The target was PTS lactose/cellobiose transporter subunit IIA.

Target sequence: MSFQIITEAGTAKSDAMEALYAAKDGNYDLAKEKMKSANETIGKASHAHFEVIQKEAQGEQLEFKVLFLHAEDQLLTTQTLILLVEELIAVHKKIDSK

Starting binder: NRRRKLIRSVIKRVLKRMAKRMKRTKKLLNRVKKALRPFKSNPNSPPPIKPLKRAIILLKIRIIKQAAEPYVVIRILMSL

The predicted pose of the binder on its target:
């Protein structure tokens, strides 16, 4: 589960950065496509993270607790990146529409 | 000044979404704490309250991490 979270967070981060670069180039269709991919991928990571918390609460002990905390760091920082990119794309669109 | 106004609006929107995310985590923490309450008040309770205590620790750690994110966001955006 922890490696899945790390991998999916990394993929979502890459897609979010590509979306931002596409928006800076005025390609808002590509930006939308990449943000859709980023949100879908981070959603899978978020679901996996929630499942680990539920299993811990039900009595299943975490394997590799330090790795899970690291995976959670990657998830949280990538979620924050996605929020920032979404708002930056929106501002770029507003500037271009004038 | 339009650029500064737009940067401040981005900061405001992102901080609002981050606060909402942390509020959801705090609600989850409270639900787990409520599930634990009856077992703590009864010394004859079954011993399996340890998983709930561990989940509480994990959620508290997550909240601490979420609380640090706004400072990073503000520093990045104010450097633009």
């Amino acid at each position: 589960m922890s490696f899945q979270i790390i991998t999916e967070a990394g993929t979502a981060k890459s897609d979010a950065m590509e979306a931002l670069y596409a928006a800076k180039d005025g390609n808002y269709d590509l930006a939308k496509e990449k943000m859709k991919s980023a949100n879908e991928t981070i959603g899978k990571a978020s679901h996996a993270h929630f499942e680990v918390i539920q299993k811990e609460a039900q009595g299943e002990q975490l394997e590799f607790k330090v790795l899970f905390l690291h995976a959670e760091d990657q998830l949280l920082t990538t979620q924050t990146l996605i929020l920032l990119v979404e708002e930056l794309i929106a501002v770029h669109k507003k500037i271009d529409s004038k | 000044n339009r650029r500064r106004k737009l940067i401040r609006s981005v900061i405001k929107r992102v901080l609002k979404r981050m606060a909402k995310r942390m509020k959801r985590t705090k609600k989850l923490l409270n639900r787990v704490k409520k599930a634990l309450r009856p077992f703590k008040s009864n010394p004859n309770s079954p011993p399996p309250i340890k998983p709930l205590k561990r989940a509480i620790i994990l959620l508290k750690i997550r909240i601490i991490k979420q609380a640090a994110e706004p400072y990073v966001v503000i520093r990045i955006l104010m450097s633009l």

All structures and effects on binding described here were computed predictions, not measurements.

The first design combined R17K/P51N/A55M. Arg17, in the binder's first helix, lay against target Leu83 and formed salt bridges with Glu86 and Glu87. In the second helix, Pro51 and Ala55 both touched target Ala57, with the proline also reaching the target's loop residue Gly59. Predicted affinity was lower, and the binder could not be placed reliably. Methionine may have crowded a close approach to the target, but its effect could not be separated from the others.

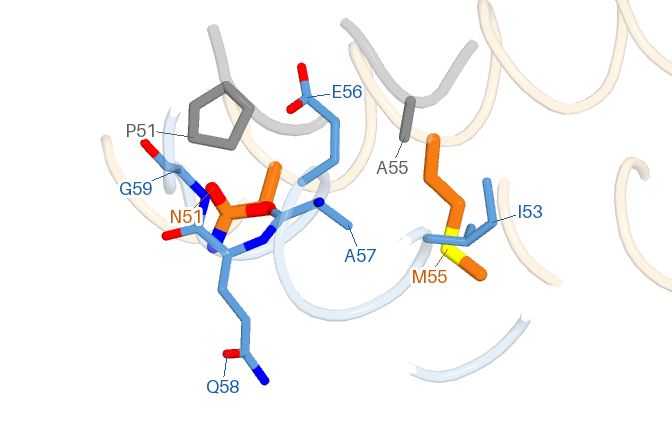
P51N/A55M near target Glu56, Ala57 and Gly59, with old side chains in gray, new ones in orange and target residues in blue. Each close-up shows one of several predicted models, with close polar atoms joined by dashes; the text follows the consensus of the predictions, so the two can differ.

R2S/K65E was also made on the starting binder. Arg2 sat against the like-charged target Lys98, while binder Lys65 formed salt bridges with target Glu72 and Asp73 and a hydrogen bond to the backbone of Leu69. The pair was predicted to be deleterious and left the binding mode uncertain. Placing a carboxylate beside two target acids probably outweighed any relief of repulsion at position 2.

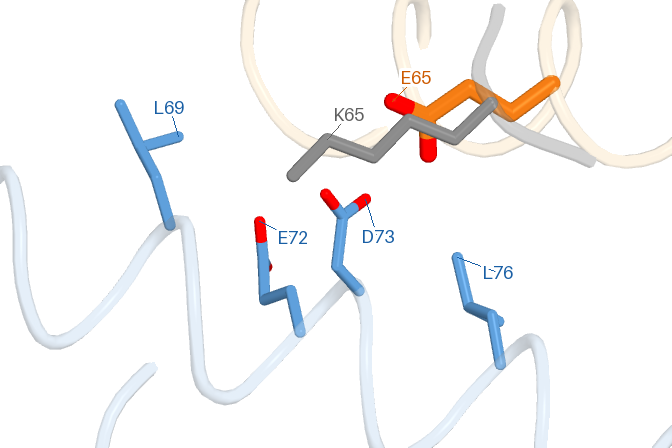
K65E beside target Leu69, Glu72 and Asp73.

K65H changed only that lysine, the partner of target Glu72 and Asp73. The result was a poorer predicted binder than the start, with no dependable complex. Histidine is shorter and mostly uncharged at neutral pH, which suggests that the site needed reach, positive charge or both.

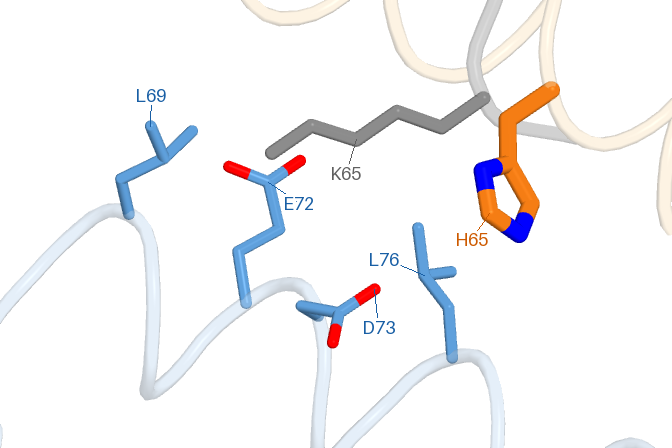
K65H with target Leu69, Glu72, Asp73 and Leu76.

L52V shortened a second-helix leucine that only grazed target Ala57. It was predicted to be neutral and was not kept. Valine made the same marginal contact, so this position probably contributed little to the interface.

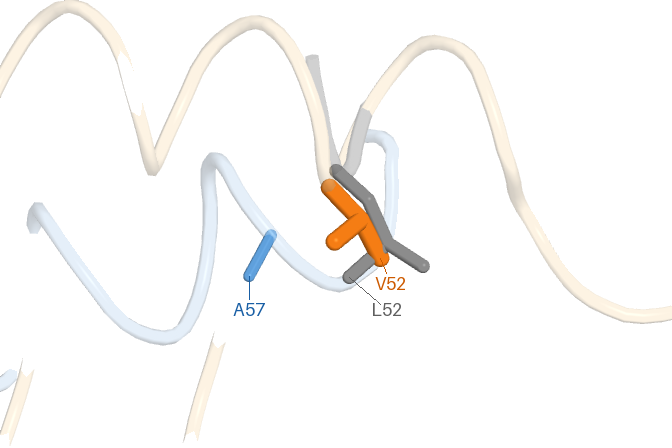
L52V next to target Ala57.

R62F replaced a second-helix arginine that rested against target His49 and Glu72. Predicted affinity was much higher, and this became the working design. Phe62 kept both contacts and added target Leu76. Elsewhere, binder Arg54 reached target Gln61, while binder Leu6 and Leu58 lost target Ile95 and Ile53, respectively. The arginine had made no salt bridge despite the neighboring acid, so a rigid, nonpolar ring likely filled the site better and avoided the cost of partly burying a charge.

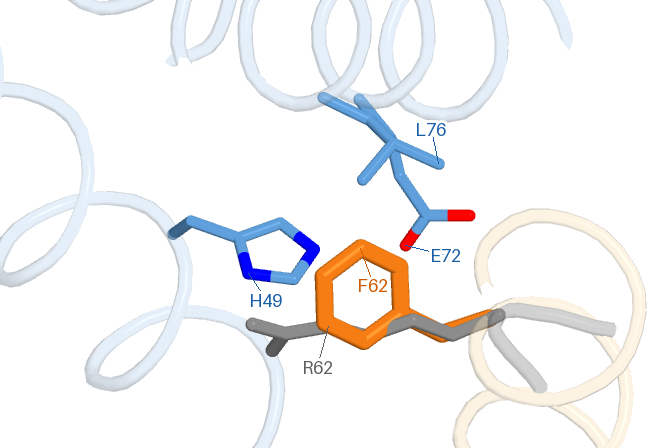
R62F among target His49, Glu72 and Leu76.

R54F/E69V altered two charged residues of the second helix. Arg54 had a salt bridge to target Glu56 and touched Gln61; binder Glu69 lay on target Leu76 and hydrogen-bonded to Thr80. This was a far poorer predicted binder than the working design. Phe54 lay against the target's Glu56 and Lys65, and Val69 still touched target Thr80, but both polar interactions were gone. New first-helix contacts with target Phe50, Gln54 and Ala57 came with losses at Glu87. The added nonpolar contact apparently did not compensate.

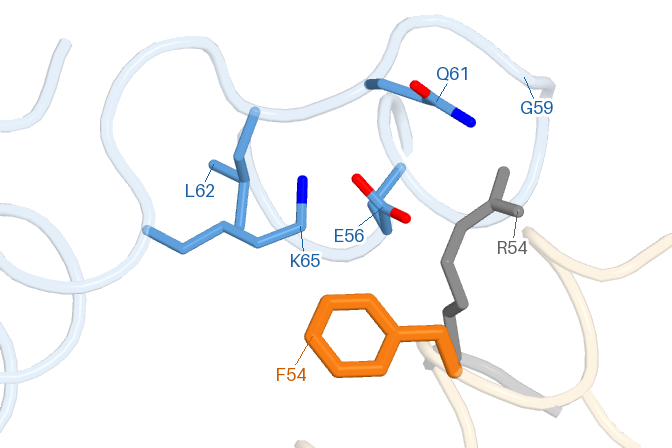
R54F with target Glu56, Gln61 and Lys65.

In L58E/F62M, the residues replaced were Leu58, which leaned on target Glu56, and Phe62, which covered target His49, Glu72 and Leu76. The combination was predicted to be strongly deleterious, and no trustworthy placement emerged. Glu58 may have been repelled by target Glu56, and flexible methionine may have been a poor stand-in for the flat ring.

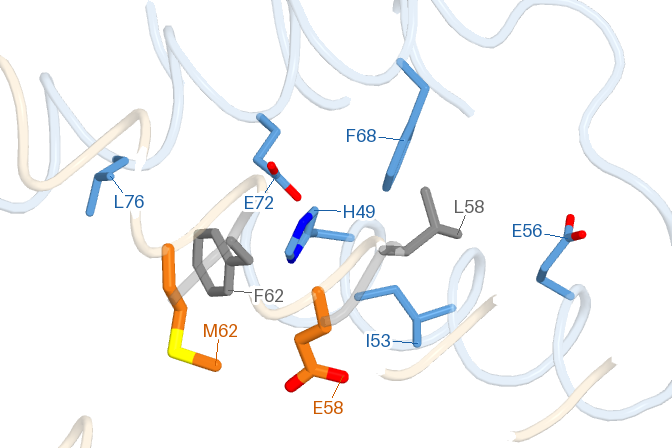
L58E/F62M laid onto the earlier design's pose, near target His49, Glu56, Glu72 and Leu76.

R21Q/A55P/E69D involved both binder helices. Arg21 hydrogen-bonded to target Gln79 and Thr80, Ala55 touched target Ala57, and Glu69 also bonded to target Thr80. Predicted affinity fell sharply, and the new contacts could not be established. Proline in mid-helix lacks a backbone hydrogen-bond donor and could have distorted the second helix, while the shorter side chains at 21 and 69 may have missed their partners.

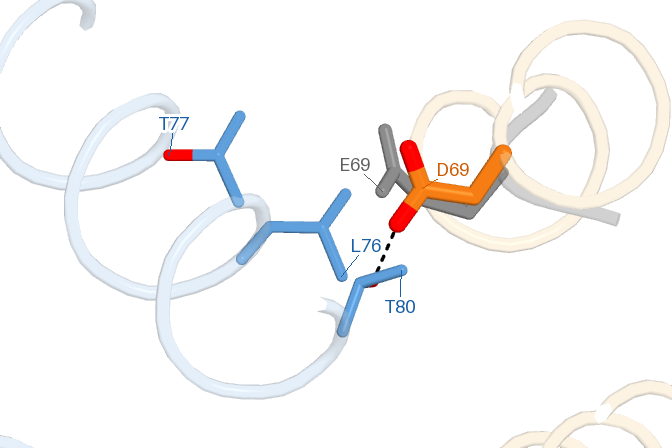
E69D near target Leu76, Thr77 and Thr80.

V10I/R21M stayed within the first helix, where Val10 touched target Glu87 and Arg21 bonded to target Gln79 and Thr80. The pair was predicted to be beneficial and joined R62F in the working design. Ile10 kept the valine's contact, and Met21 traded hydrogen bonds for packing against target Gln79 and Leu83. Binder Leu28 gained target Gln54, although binder Arg13, Val14 and Arg17 lost their interactions with target Glu87. Methionine plausibly suited the nonpolar surface around target Leu83, but neither substitution was tested alone.

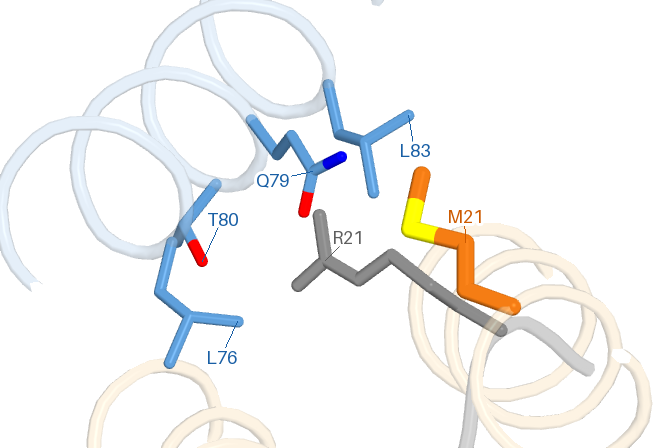
R21M facing target Gln79, Thr80 and Leu83.

I10L/R17M/L58K followed. Ile10 touched target Glu87, Arg17 lay on target Leu83 and paired with Glu86, and binder Leu58 now contacted target Glu56 and Phe68. Predicted affinity was much lower, with no well-defined complex. Methionine could not have kept the salt bridge. Since both charges tried at position 58 appeared in poorer designs, leucine's nonpolar bulk may have mattered more than charge pairing there, though other substitutions accompanied each.

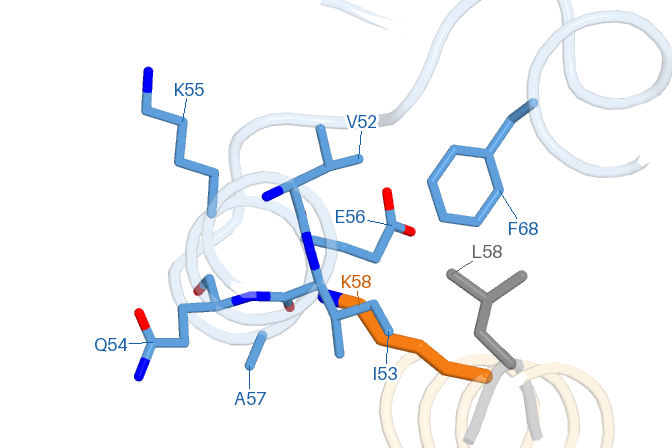
L58K laid onto the earlier design's pose, with target Ile53, Glu56 and Phe68.

I10D/E69Q exchanged the isoleucine beside target Glu87 and the glutamate bonded to target Thr80. It made a much poorer predicted binder. Asp10 put a negative charge close to target Glu87, whereas Gln69 preserved the hydrogen bond and touched target Leu76. Binder Lys65 also lost its bond to the backbone of target Leu69. Repulsion at position 10 was the more evident explanation, although a cost from Gln69 could not be excluded.

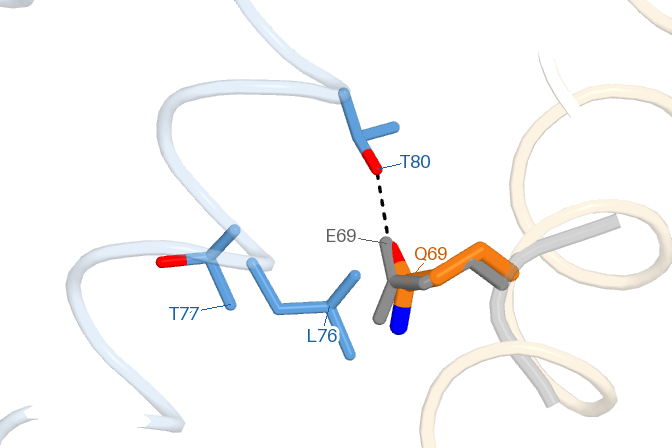
E69Q beside target Leu76, Thr77 and Thr80.

T25V/A55H changed Thr25, which only brushed target Phe50, and Ala55, which sat against target Glu56 and Ala57. These substitutions were predicted to be highly deleterious, leaving the binder's position unresolved. Histidine may have been too large for the gap. Methionine and proline at 55 had also appeared in poorer designs, consistent with a need for a small, helix-compatible residue, though none was tested alone.

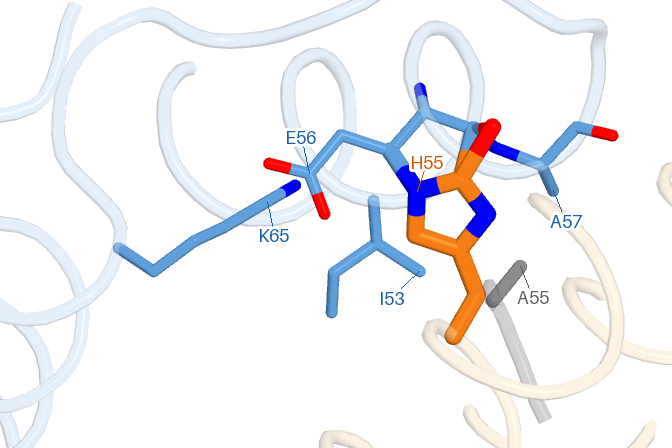
A55H near target Ile53, Glu56 and Ala57.

I61V/F62V trimmed two second-helix neighbors: Ile61, at the fringe of target Leu69, and Phe62, against target His49, Glu72 and Leu76. Predicted affinity was lower. Val61 only skimmed target Glu72, and Val62 kept target His49 and Glu72 but no longer reached Leu76. The hydrogen bond from binder Lys65 to the target backbone also disappeared. Losing the very contact that phenylalanine had added suggested that size mattered at position 62.

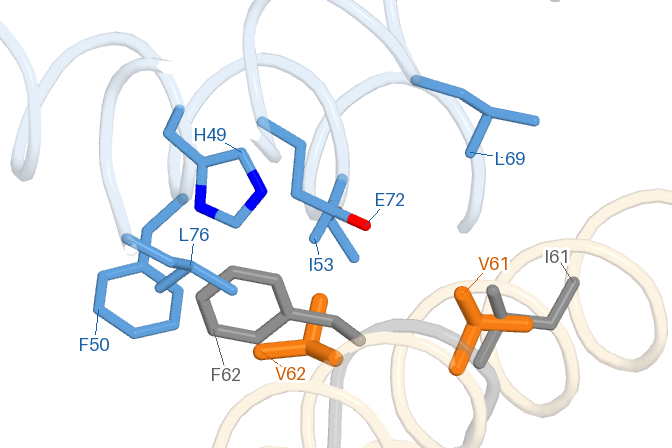
I61V/F62V with target His49, Leu69, Glu72 and Leu76.

R24K/E69D preserved both charges. Arg24 made only glancing contact with target Ser46 and Phe50, while binder Glu69 hydrogen-bonded to target Thr80. The design was a far poorer predicted binder and gave no reliable bound structure. Aspartate is one methylene shorter than glutamate and may have fallen short of the threonine. That would fit both designs containing E69D, but a role for Arg24 remained possible.

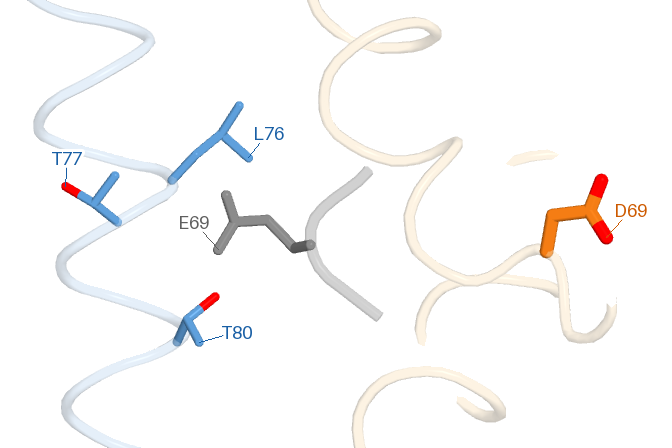
E69D laid onto the earlier design's pose, beside target Leu76, Thr77 and Thr80.

R17K was then made alone, at the arginine that lay on target Leu83 and paired with Glu86. Predicted affinity was essentially unchanged, and the working design kept arginine. Lysine reproduced both interactions, so either long cation seemed adequate. This hinted that the first design's loss came from position 51 or 55, although Arg17 had then also paired with target Glu87.

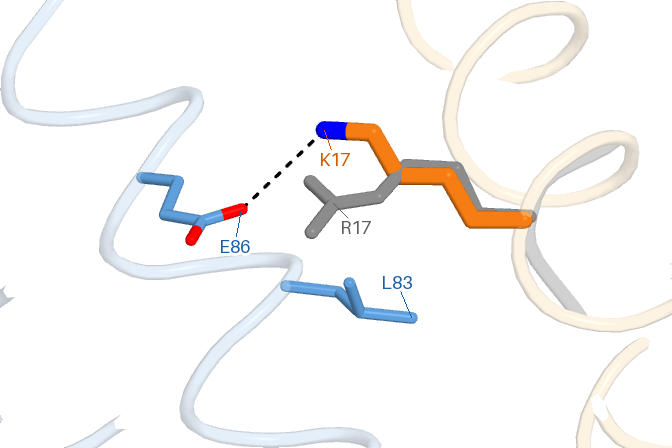
R17K against target Leu83 and Glu86.

P47A/P48R/K65R replaced two prolines early in the second helix, neither in steady contact with the target, and the lysine paired with target Glu72 and Asp73. Predicted affinity was higher, and all three were carried forward. Ala47 and Arg48 made no lasting target contacts, and Arg65 kept both salt bridges and the bond to the backbone of target Leu69. The contacts therefore did not explain the gain. Arginine's broad guanidinium group may have spanned the acids better, or removing the prolines may have steadied the helix.

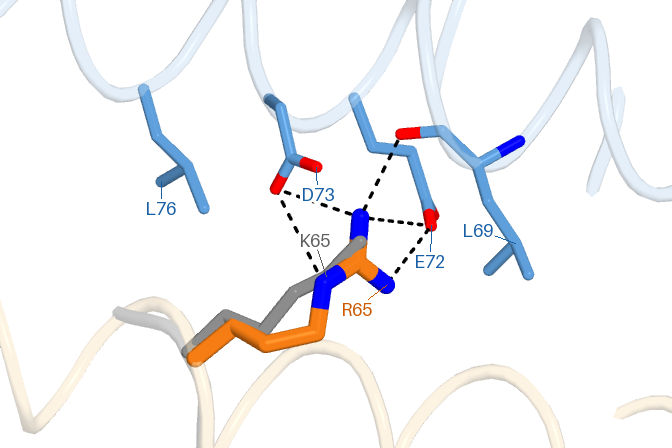
K65R with target Leu69, Glu72 and Asp73.

R17K/P51A/L59Q changed the arginine paired with target Glu86, the proline against target Ala57 and Gly59, and the leucine on target Ile53. The set was predicted to be strongly deleterious, and no credible binding mode was found. Because R17K alone had been neutral, the likelier causes were loss of the proline's fit against the target loop or a polar amide replacing leucine at a hydrophobic contact.

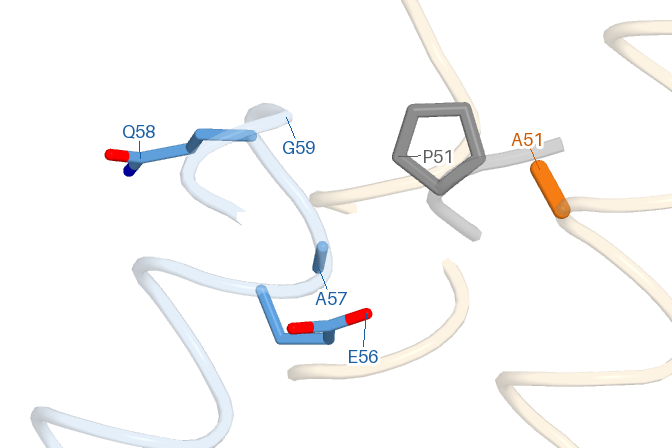
P51A laid onto the earlier design's pose, near target Ala57, Gln58 and Gly59.

The best design overall carried V10I/R21M/P47A/P48R/R62F/K65R. It was a far better predicted binder than the start, with a confidently modelled interface.

Final binder: NRRRKLIRSIIKRVLKRMAKMMKRTKKLLNRVKKALRPFKSNPNSPARIKPLKRAIILLKIFIIRQAAEPYVVIRILMSL

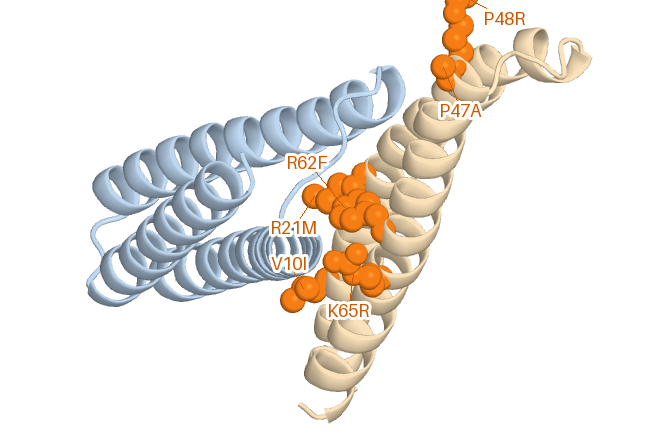
The final complex, with the target in pale blue, the binder in pale orange and side chains that differ from the start as orange spheres.

The predictions favored a second helix with a large aromatic residue at position 62, against target His49, Glu72 and Leu76, and a long cation at 65, against target Glu72 and Asp73. Single substitutions supported both preferences, as well as the equivalence of arginine and lysine at 17 beside target Glu86. Evidence from combined substitutions was less direct. It favored methionine at 21 against target Leu83, a branched nonpolar residue at 10, and glutamate at 69 reaching target Thr80. Along the target's Ile53 to Gly59 stretch, it favored keeping binder Pro51, the small Ala55, and nonpolar Leu58 and Leu59. The changes to avoid, by the same predictions, were acids facing target acids at 10, 58 and 65, shorter side chains at 62 and 69, bulk or proline at 55, and hydrophobic replacements for the charged residues at 17, 54 and 69.